The target is an EthD domain-containing protein from Sphingomonadales, possibly a single domain of it.

Target sequence: MQIKVIYCLTRKEGISRDSFQTYWRGRHAGLVKERAEAIGMVRYVQSHSYDTAMNGAMAAARGGLDGYDGVMEGWWDSEEQAMAALTSPEGQKAMADLLDDEGEFIDFARSPIFMTHEHVIC

Starting minibinder sequence: SEAERLEKELIKLAKASKKVTKGQKKKFLKKLKKIVKKLKKLKRKVKKAGDDEDLLRKVILLILQAQLVNFIFQHRMKRVYGDEEYVDIDFSDN

Predicted structure:
């Protein structure tokens, strides 16, 4: 069964959203391209948040939280394939490199990351 | 089942890892080692019985998840506290 990680990103204190998104799309995305095979990730997508009156309205309608600065999604073909790649020496080194780079621009304490099973409805 | 109980224990331990300080590292790893020991014992038992391929696959996966939890936790100790001392845990079939 295909699995997907979702990472809801909040930027570190002291950087603008523009600086965060530039680093994310640039240097970090480049590192992901270099490390994707080692971690077994078969697809990677960045969704960059932007300012619109709709954000406030959608949150207010639900009494909800402010949104994130972006959302990352990563796919593996299966849990078994993901765990095999991530526990390999190459996968562990790649994961460490990615985690270290995330520490340059992501506020870890405010950025949830979690595994999902995707269900296509429409 | 024992696999489901160990899975819940592993999930709970992994959630707790974010609150673990440098001084609590060895206690955390001791708990992880105990879960791994039980998973390896369960793997041997299920493998010997030879009649539940899905259960064997689940137990193997739980051991791999524990291995990932260990790596991420010890990397966090390095990142947050500068703790370069890596503690080996045996995930092998012995």
């Amino acid at each position: 069964m295909q699995i997907k990680v979702i990472y809801c990103l909040t930027r570190k204190e002291g950087i603008s959203r523009d600086s965060f998104q530039t680093y994310w799309r640039g240097r970090h995305a480049g590192l992901v391209k270099e490390r994707a095979e080692a971690i077994g990730m078969v697809r990677y997508v960045q969704s960059h948040s932007y300012d619109t009156a709709m954000n406030g309205a959608m949150a207010a309608a639900r009494g909800g939280l402010d949104g994130y600065d972006g959302v990352m999604e990563g796919w593996w073909d299966s849990e078994e394939q993901a765990m095999a790649a991530l526990t390999s020496p190459e996968g562990q080194k790649a994961m460490a490199d990615l985690l270290d780079d995330e520490g340059e621009f992501i506020d870890f304490a405010r950025s949830p990351i979690f595994m999902t099973h995707e269900h296509v409805i429409c | 089942s024992e696999a489901e109980r160990l899975e819940k224990e592993l999930i709970k331990l992994a959630k707790a890892s974010k609150k673990v300080t440098k001084g609590q590292k060895k206690k955390f790893l001791k708990k992880l080692k105990k879960i791994v020991k039980k998973l390896k014992k369960l793997k041997r038992k299920v493998k010997k019985a030879g009649d539940d391929e899905d259960l064997l696959r689940k137990v193997i996966l739980l051991i791999l998840q524990a291995q990932l939890v260990n790596f991420i936790f010890q990397h966090r100790m390095k990142r947050v506290y500068g703790d370069e001392e890596y503690v080996d845990i045996d995930f092998s079939d012995n």

All structures and outcomes below are computed, not measured.

## Variant 1

The binder receives Lys27Glu, His75Arg and Val80Glu. Only His75, on helix 3, has steady contacts, lying against target Ala96 and Leu99 and hydrogen-bonding to Asp100. Predicted binding is far weaker than in the parent, the best design so far, which is retained. No reliable pose emerges; arginine may fit the histidine site poorly, although its effect is not isolated.

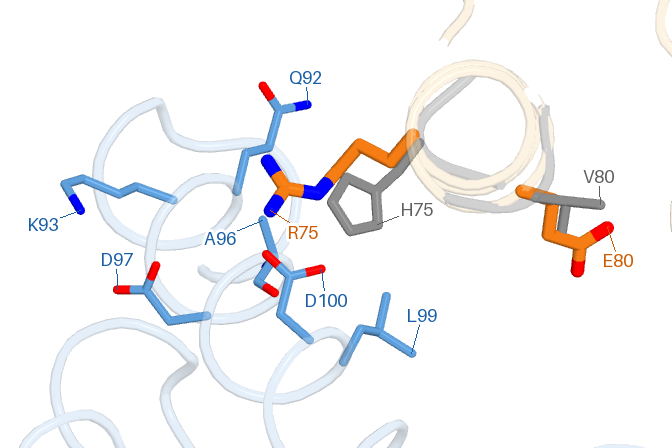
His75Arg and Val80Glu overlaid on the parent's pose near target Ala96, Leu99 and Asp100, with old side chains gray, new ones orange and target residues blue. Each close-up shows one of several predicted models, with close polar atoms joined by dashes; the text counts only contacts that most of the models share.

## Variant 2

Lys19Glu in helix 1 and Asp88Lys in a loop reverse charges that make no steady target contact. The variant is predicted to bind about as before and is not kept. Neither new residue engages the target, which probably explains the indifference.

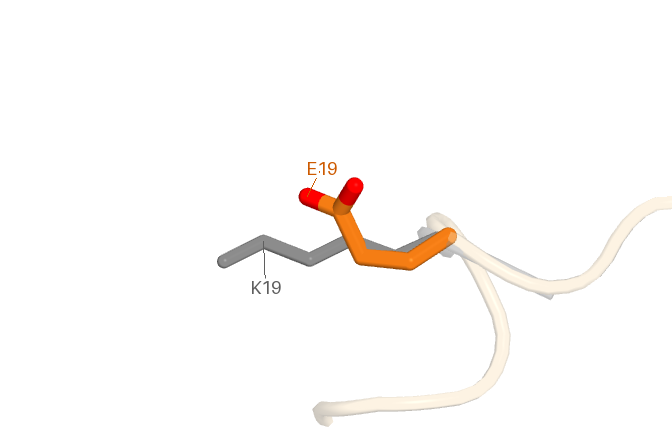
Lys19Glu, with no target residue near enough to draw.

## Variant 3

Gln65Met replaces a helix 3 residue that hydrogen-bonds to target Glu79, while Gln24Glu and Ser92Asp lie outside the interface. The variant is expected to associate about as readily as the parent, which stays. Methionine rests against Glu79, suggesting that packing can replace this hydrogen bond.

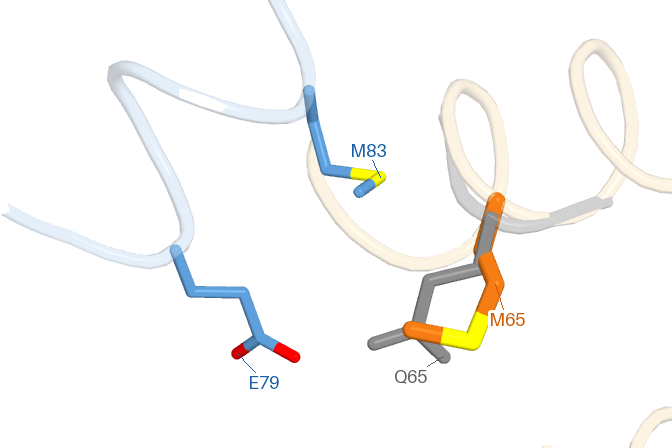
Gln65Met beside target Glu79 and Met83.

## Variant 4

Arg57Lys, Gln65Ile and Arg79Gln all alter helix 3. Arg57 grazes target Glu80, Gln65 bonds to target Glu79, and Arg79 holds target Asp100 through a salt bridge and a backbone hydrogen bond. The modelled interaction is much weaker, and the parent stands. The binder cannot be placed reliably; losing the charge pair with Asp100 is one plausible cause.

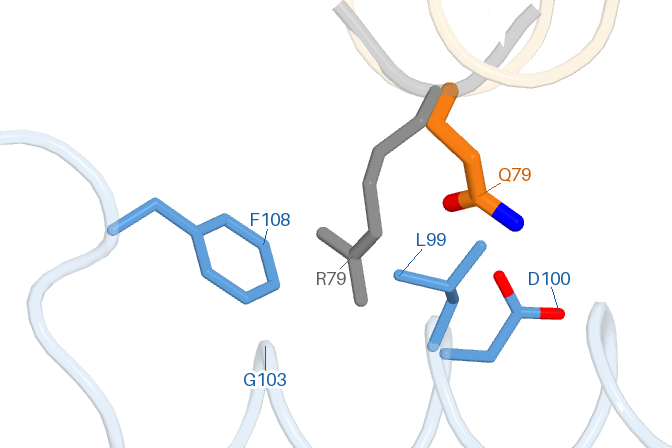
Arg79Gln overlaid on the parent's pose near target Asp100 and Phe108.

## Variant 5

Leu61Phe and Leu64Glu replace helix 3 leucines, the first touching target Glu79 and Met83, the second Met83 and Thr87. The variant is predicted to bind more loosely and is dropped. Phe61 keeps its partners, but Glu64 loses Thr87. Binder Gln67 gains a hydrogen bond to the Thr87 backbone, while Gln65 loses its bond to Glu79. An added carboxylate may be unwelcome near the target's acidic Glu79 and Glu80.

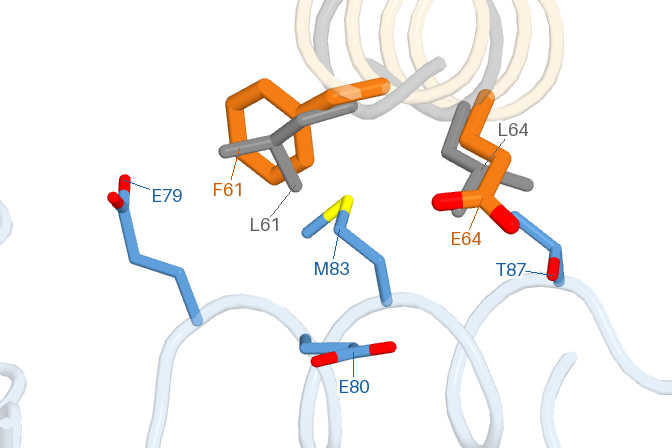
Leu61Phe and Leu64Glu with target Glu79, Glu80, Met83 and Thr87.

## Variant 6

Leu61Phe is paired with Leu68Asn. Leu61 contacts target Glu79 and Met83, and Leu68, midway along helix 3, nestles among target Met83, Leu86 and Met95. The variant is computed to associate far less readily and is discarded. Its pose is uncertain, but a polar amide probably suits this hydrophobic patch poorly.

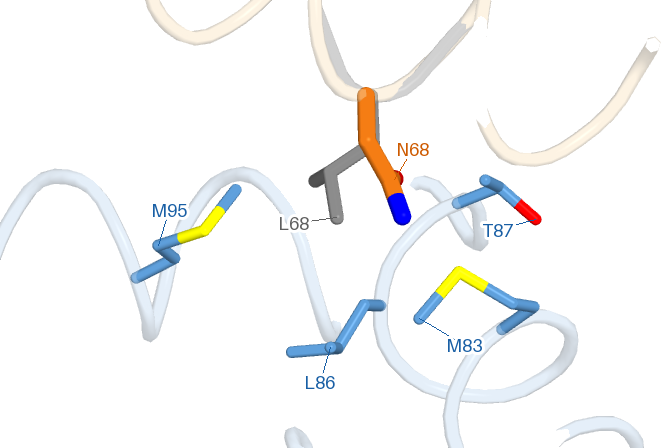
Leu68Asn overlaid on the parent's pose among target Met83, Leu86 and Met95.

## Variant 7

Arg57Leu, Leu61Val and Gln65Ser shorten side chains facing target Glu79, Glu80 and Met83. Predicted binding is weaker than in the parent, which remains. Leu57 meets Glu80, Val61 touches both glutamates but leaves Met83, and Ser65 only brushes Met83. Thinner coverage of the methionine, with nothing at position 65 compensating for the lost hydrogen bond, may be responsible.

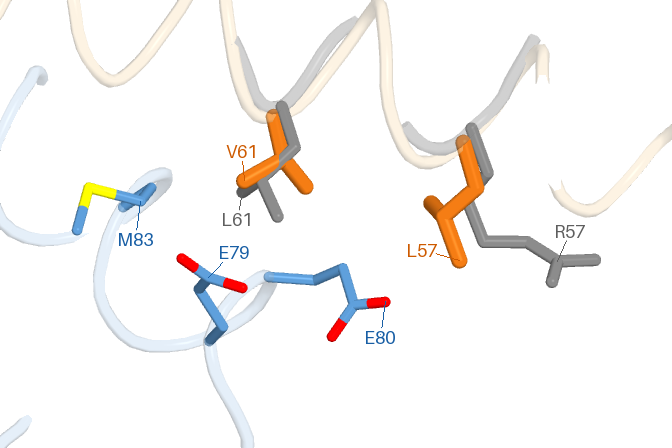
Leu61Val and Arg57Leu with target Glu79, Glu80 and Met83.

## Variant 8

Phe71Lys replaces a helix 3 ring lying on target Gln92, Met95 and Ala96, and Arg79His replaces the salt-bridge partner of target Asp100. The binder is expected to hold far more loosely, so neither is kept. No dependable pose is found. Charge on a largely nonpolar surface and loss of the ion pair could each contribute.

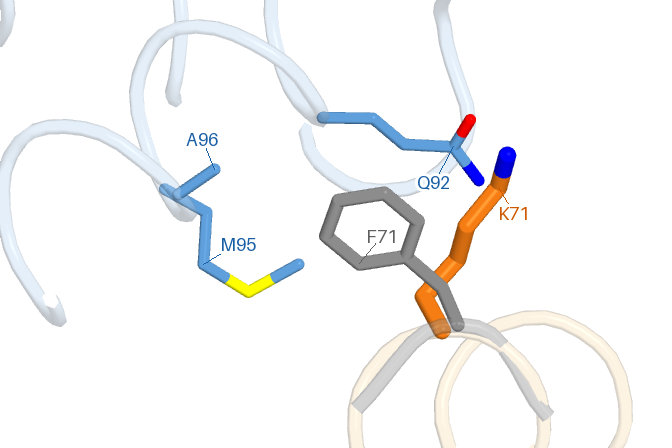
Phe71Lys overlaid on the parent's pose beside target Gln92, Met95 and Ala96.

## Variant 9

Arg57Tyr changes a marginal contact with target Glu80, and His75Val changes the residue spanning target Ala96, Leu99 and Asp100. The variant is predicted to associate much less readily and is set aside. Its placement is unresolved, but valine cannot reproduce histidine's hydrogen bond, which may matter.

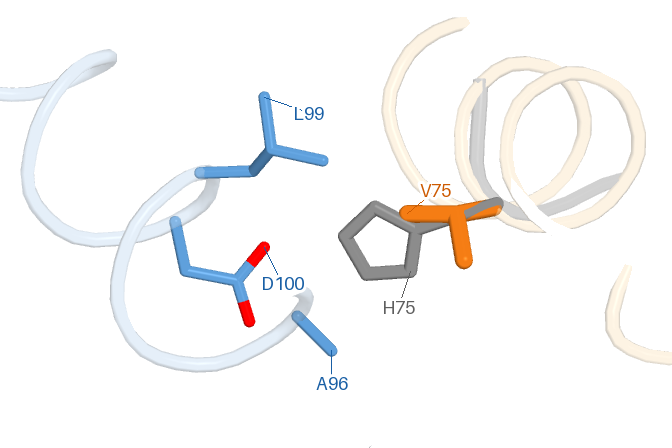
His75Val overlaid on the parent's pose near target Ala96, Leu99 and Asp100.

## Variant 10

Leu61Asn and Leu64Ser put small polar residues in place of the leucines covering target Glu79, Met83 and Thr87. Computed binding is about as strong as in the parent, which is retained. Asn61 hydrogen-bonds to Glu79 and Ser64 still touches Met83, so the new bond may offset lost packing.

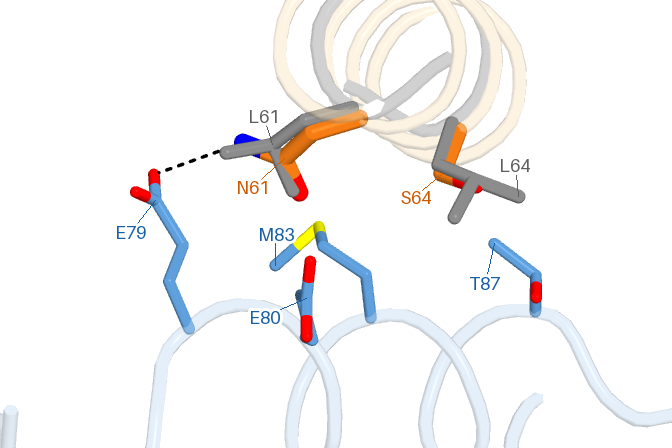
Leu61Asn and Leu64Ser with target Glu79, Glu80, Met83 and Thr87.

## Variant 11

Gln67Lys and Ile72Leu alter helix 3 residues resting on target Thr87 and Met95, respectively. The variant is predicted to bind more tightly and becomes the parent. Lys67 keeps its contact and adds a hydrogen bond to the Thr87 backbone, whereas Leu72 leaves Met95 and just reaches target Leu99. Lysine's amine donating to a backbone carbonyl could explain the gain, but the substitutions are not tested separately.

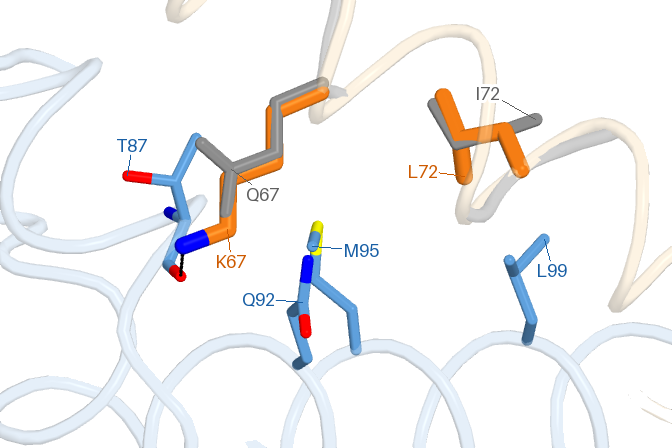
Gln67Lys and Ile72Leu with target Thr87, Gln92, Met95 and Leu99.

## Variant 12

Leu64Lys changes the residue over target Met83 and Thr87, alongside Lys15Arg and Ile89Asn outside the interface. The variant is expected to associate about as readily as the parent and is not carried forward. Lys64 contacts only Met83, where its aliphatic stem may stand in for leucine.

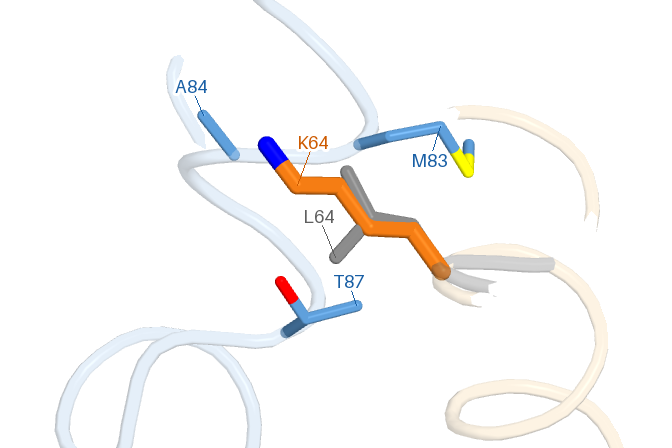
Leu64Lys beside target Met83, Ala84 and Thr87.

## Variant 13

Lys67Gly removes the side chain bonded to target Thr87, and Phe71Leu replaces the ring on target Gln92, Met95 and Ala96. Modelled binding is far weaker, leaving the parent in place. No trustworthy pose results. Both substitutions reduce the surface available for packing, and glycine may also destabilize helix 3.

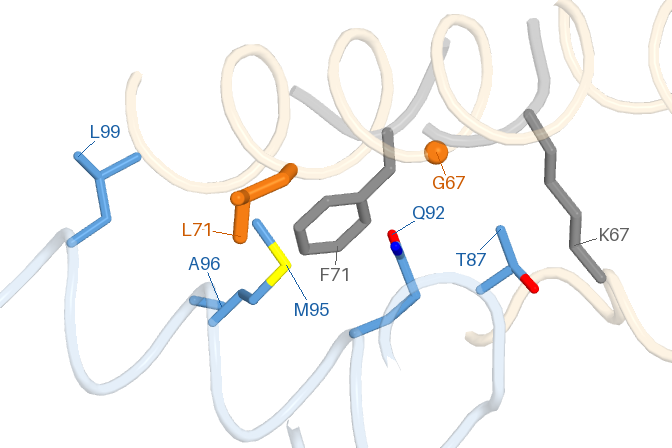
Phe71Leu and Lys67Gly with target Thr87, Gln92, Met95 and Ala96.

## Variant 14

Leu64His and Leu72Trp introduce rings where Leu64 touches target Met83 and Thr87 and Leu72 skims target Leu99. The variant is predicted to bind far more loosely and is dropped. His64 keeps both partners, and Trp72 meets target Met95 and Leu99. However, binder Leu68 trades Met95 for Thr87, and His75 loses its hydrogen bond to target Asp100, suggesting that the bulky indole displaces neighboring contacts.

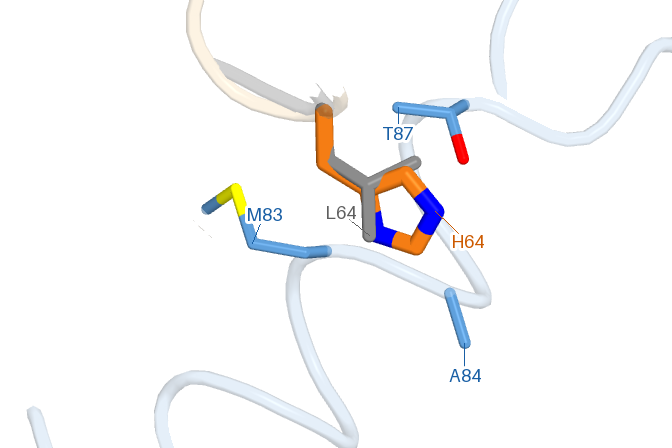
Leu64His beside target Met83, Ala84 and Thr87.

## Variant 15

Leu64Lys, Gln65Phe and Asn70Asp are combined on helix 3. Leu64 covers target Met83 and Thr87, Gln65 bonds to target Glu79, and Asn70 has no steady partner. The variant is computed to associate more readily and becomes the parent. Lys64 retains both contacts, Phe65 settles against Met83, and Asp70 stays off the target. Because Leu64Lys appeared earlier in a neutral variant, aromatic packing against methionine is a likelier explanation, though not an isolated one.

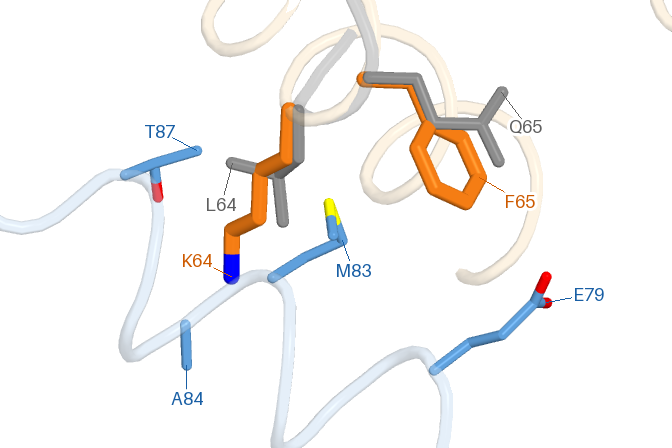
Leu64Lys and Gln65Phe with target Glu79, Met83 and Thr87.

## Variant 16

The substitutions are Arg57His, Lys64His and Phe71Tyr. In this parent, Arg57 forms a salt bridge with target Glu80, Lys64 touches target Met83 and Thr87, and Phe71 covers target Gln92, Met95 and Ala96. Predicted binding is much weaker, and the parent stays. His57 disengages and His64 loses Thr87, while Tyr71 keeps its contacts and hydrogen-bonds to the Gln92 backbone. The lost salt bridge and packing may outweigh that addition.

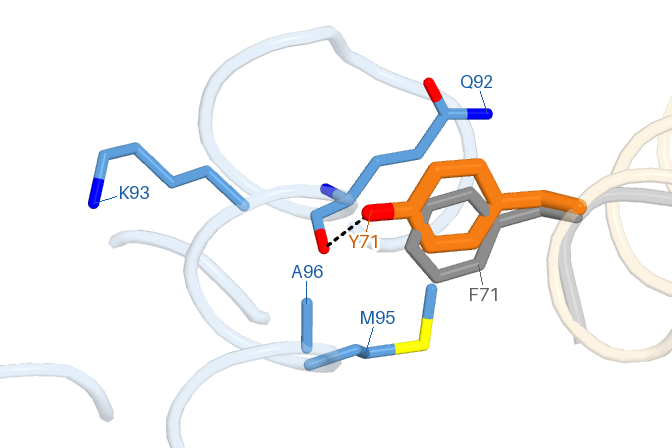
Phe71Tyr beside target Gln92, Met95 and Ala96.

## Variant 17

Leu61Asn alters the contact with target Glu79 and Met83, and His75Ala the contact with target Ala96, Leu99 and Asp100. The binder is expected to hold much more loosely, and neither is adopted. Asn61 hydrogen-bonds to target Glu80, while Ala75 scarcely reaches Leu99. Since Asn61 was tolerated in another combination, losing histidine's packing and hydrogen bond is the more probable cause.

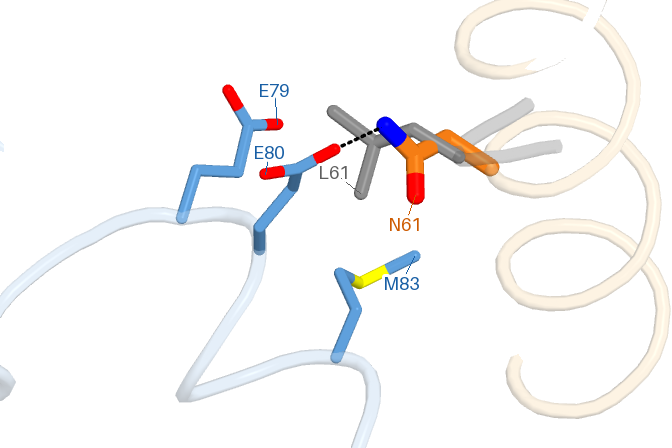
Leu61Asn beside target Glu79, Glu80 and Met83.

## Variant 18

Phe65Leu replaces the ring on target Met83, and Lys67Tyr the side chain bonded to the backbone of target Thr87. The variant is predicted to associate far less readily and is not kept. Leu65 still meets Met83; Tyr67 lies against target Thr87 and Gln92 and hydrogen-bonds to Gln92 instead. That bond apparently cannot make up for the smaller residue at 65, the lost lysine, or both.

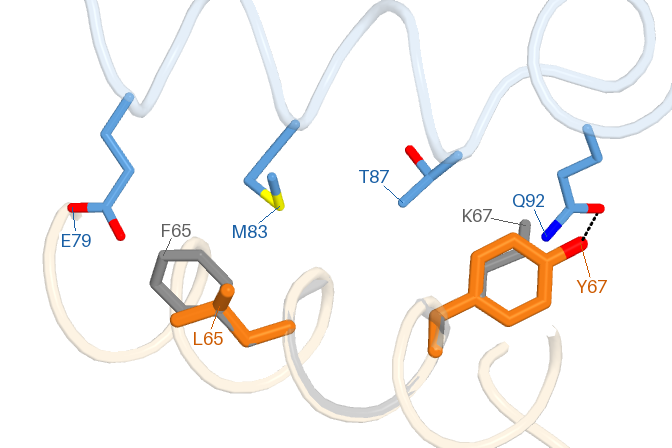
Lys67Tyr and Phe65Leu with target Met83, Thr87 and Gln92.

## Final design

Variant 15 is the best overall, carrying Leu64Lys, Gln65Phe, Gln67Lys, Asn70Asp and Ile72Leu. Its interface is modelled with confidence, and its predicted binding is far stronger than the starting design's.

Final sequence: SEAERLEKELIKLAKASKKVTKGQKKKFLKKLKKIVKKLKKLKRKVKKAGDDEDLLRKVILLIKFAKLVDFLFQHRMKRVYGDEEYVDIDFSDN

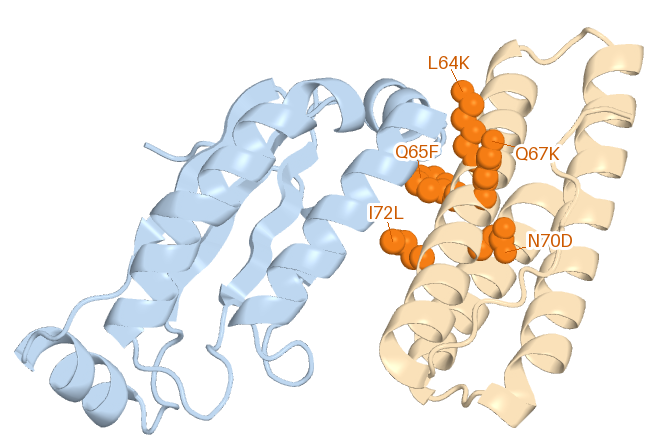
The final complex, with the target pale blue, the binder pale orange and substituted side chains as orange spheres.

The predictions favor a single binder helix with a hydrophobic center: Phe65 on target Met83, Leu68 between target Met83 and Met95, and Phe71 over target Gln92, Met95 and Ala96. Around these, they favor Arg57 pairing with target Glu80, Lys67 donating to the backbone of target Thr87, and His75 both packing and bonding to target Asp100. Arg79 appears worth keeping, although it finally rests on target Phe108 rather than Asp100. Binder positions 61 and 64 are more permissive, accepting leucine or, in some combinations, asparagine at 61 and serine or lysine at 64.

Because every variant combines substitutions, these preferences are inferences. With that limit, the predictions argue against replacing binder His75 or Phe71, and against a polar residue at 68, glycine or tyrosine at 67, glutamate or histidine at 64, and tryptophan at 72.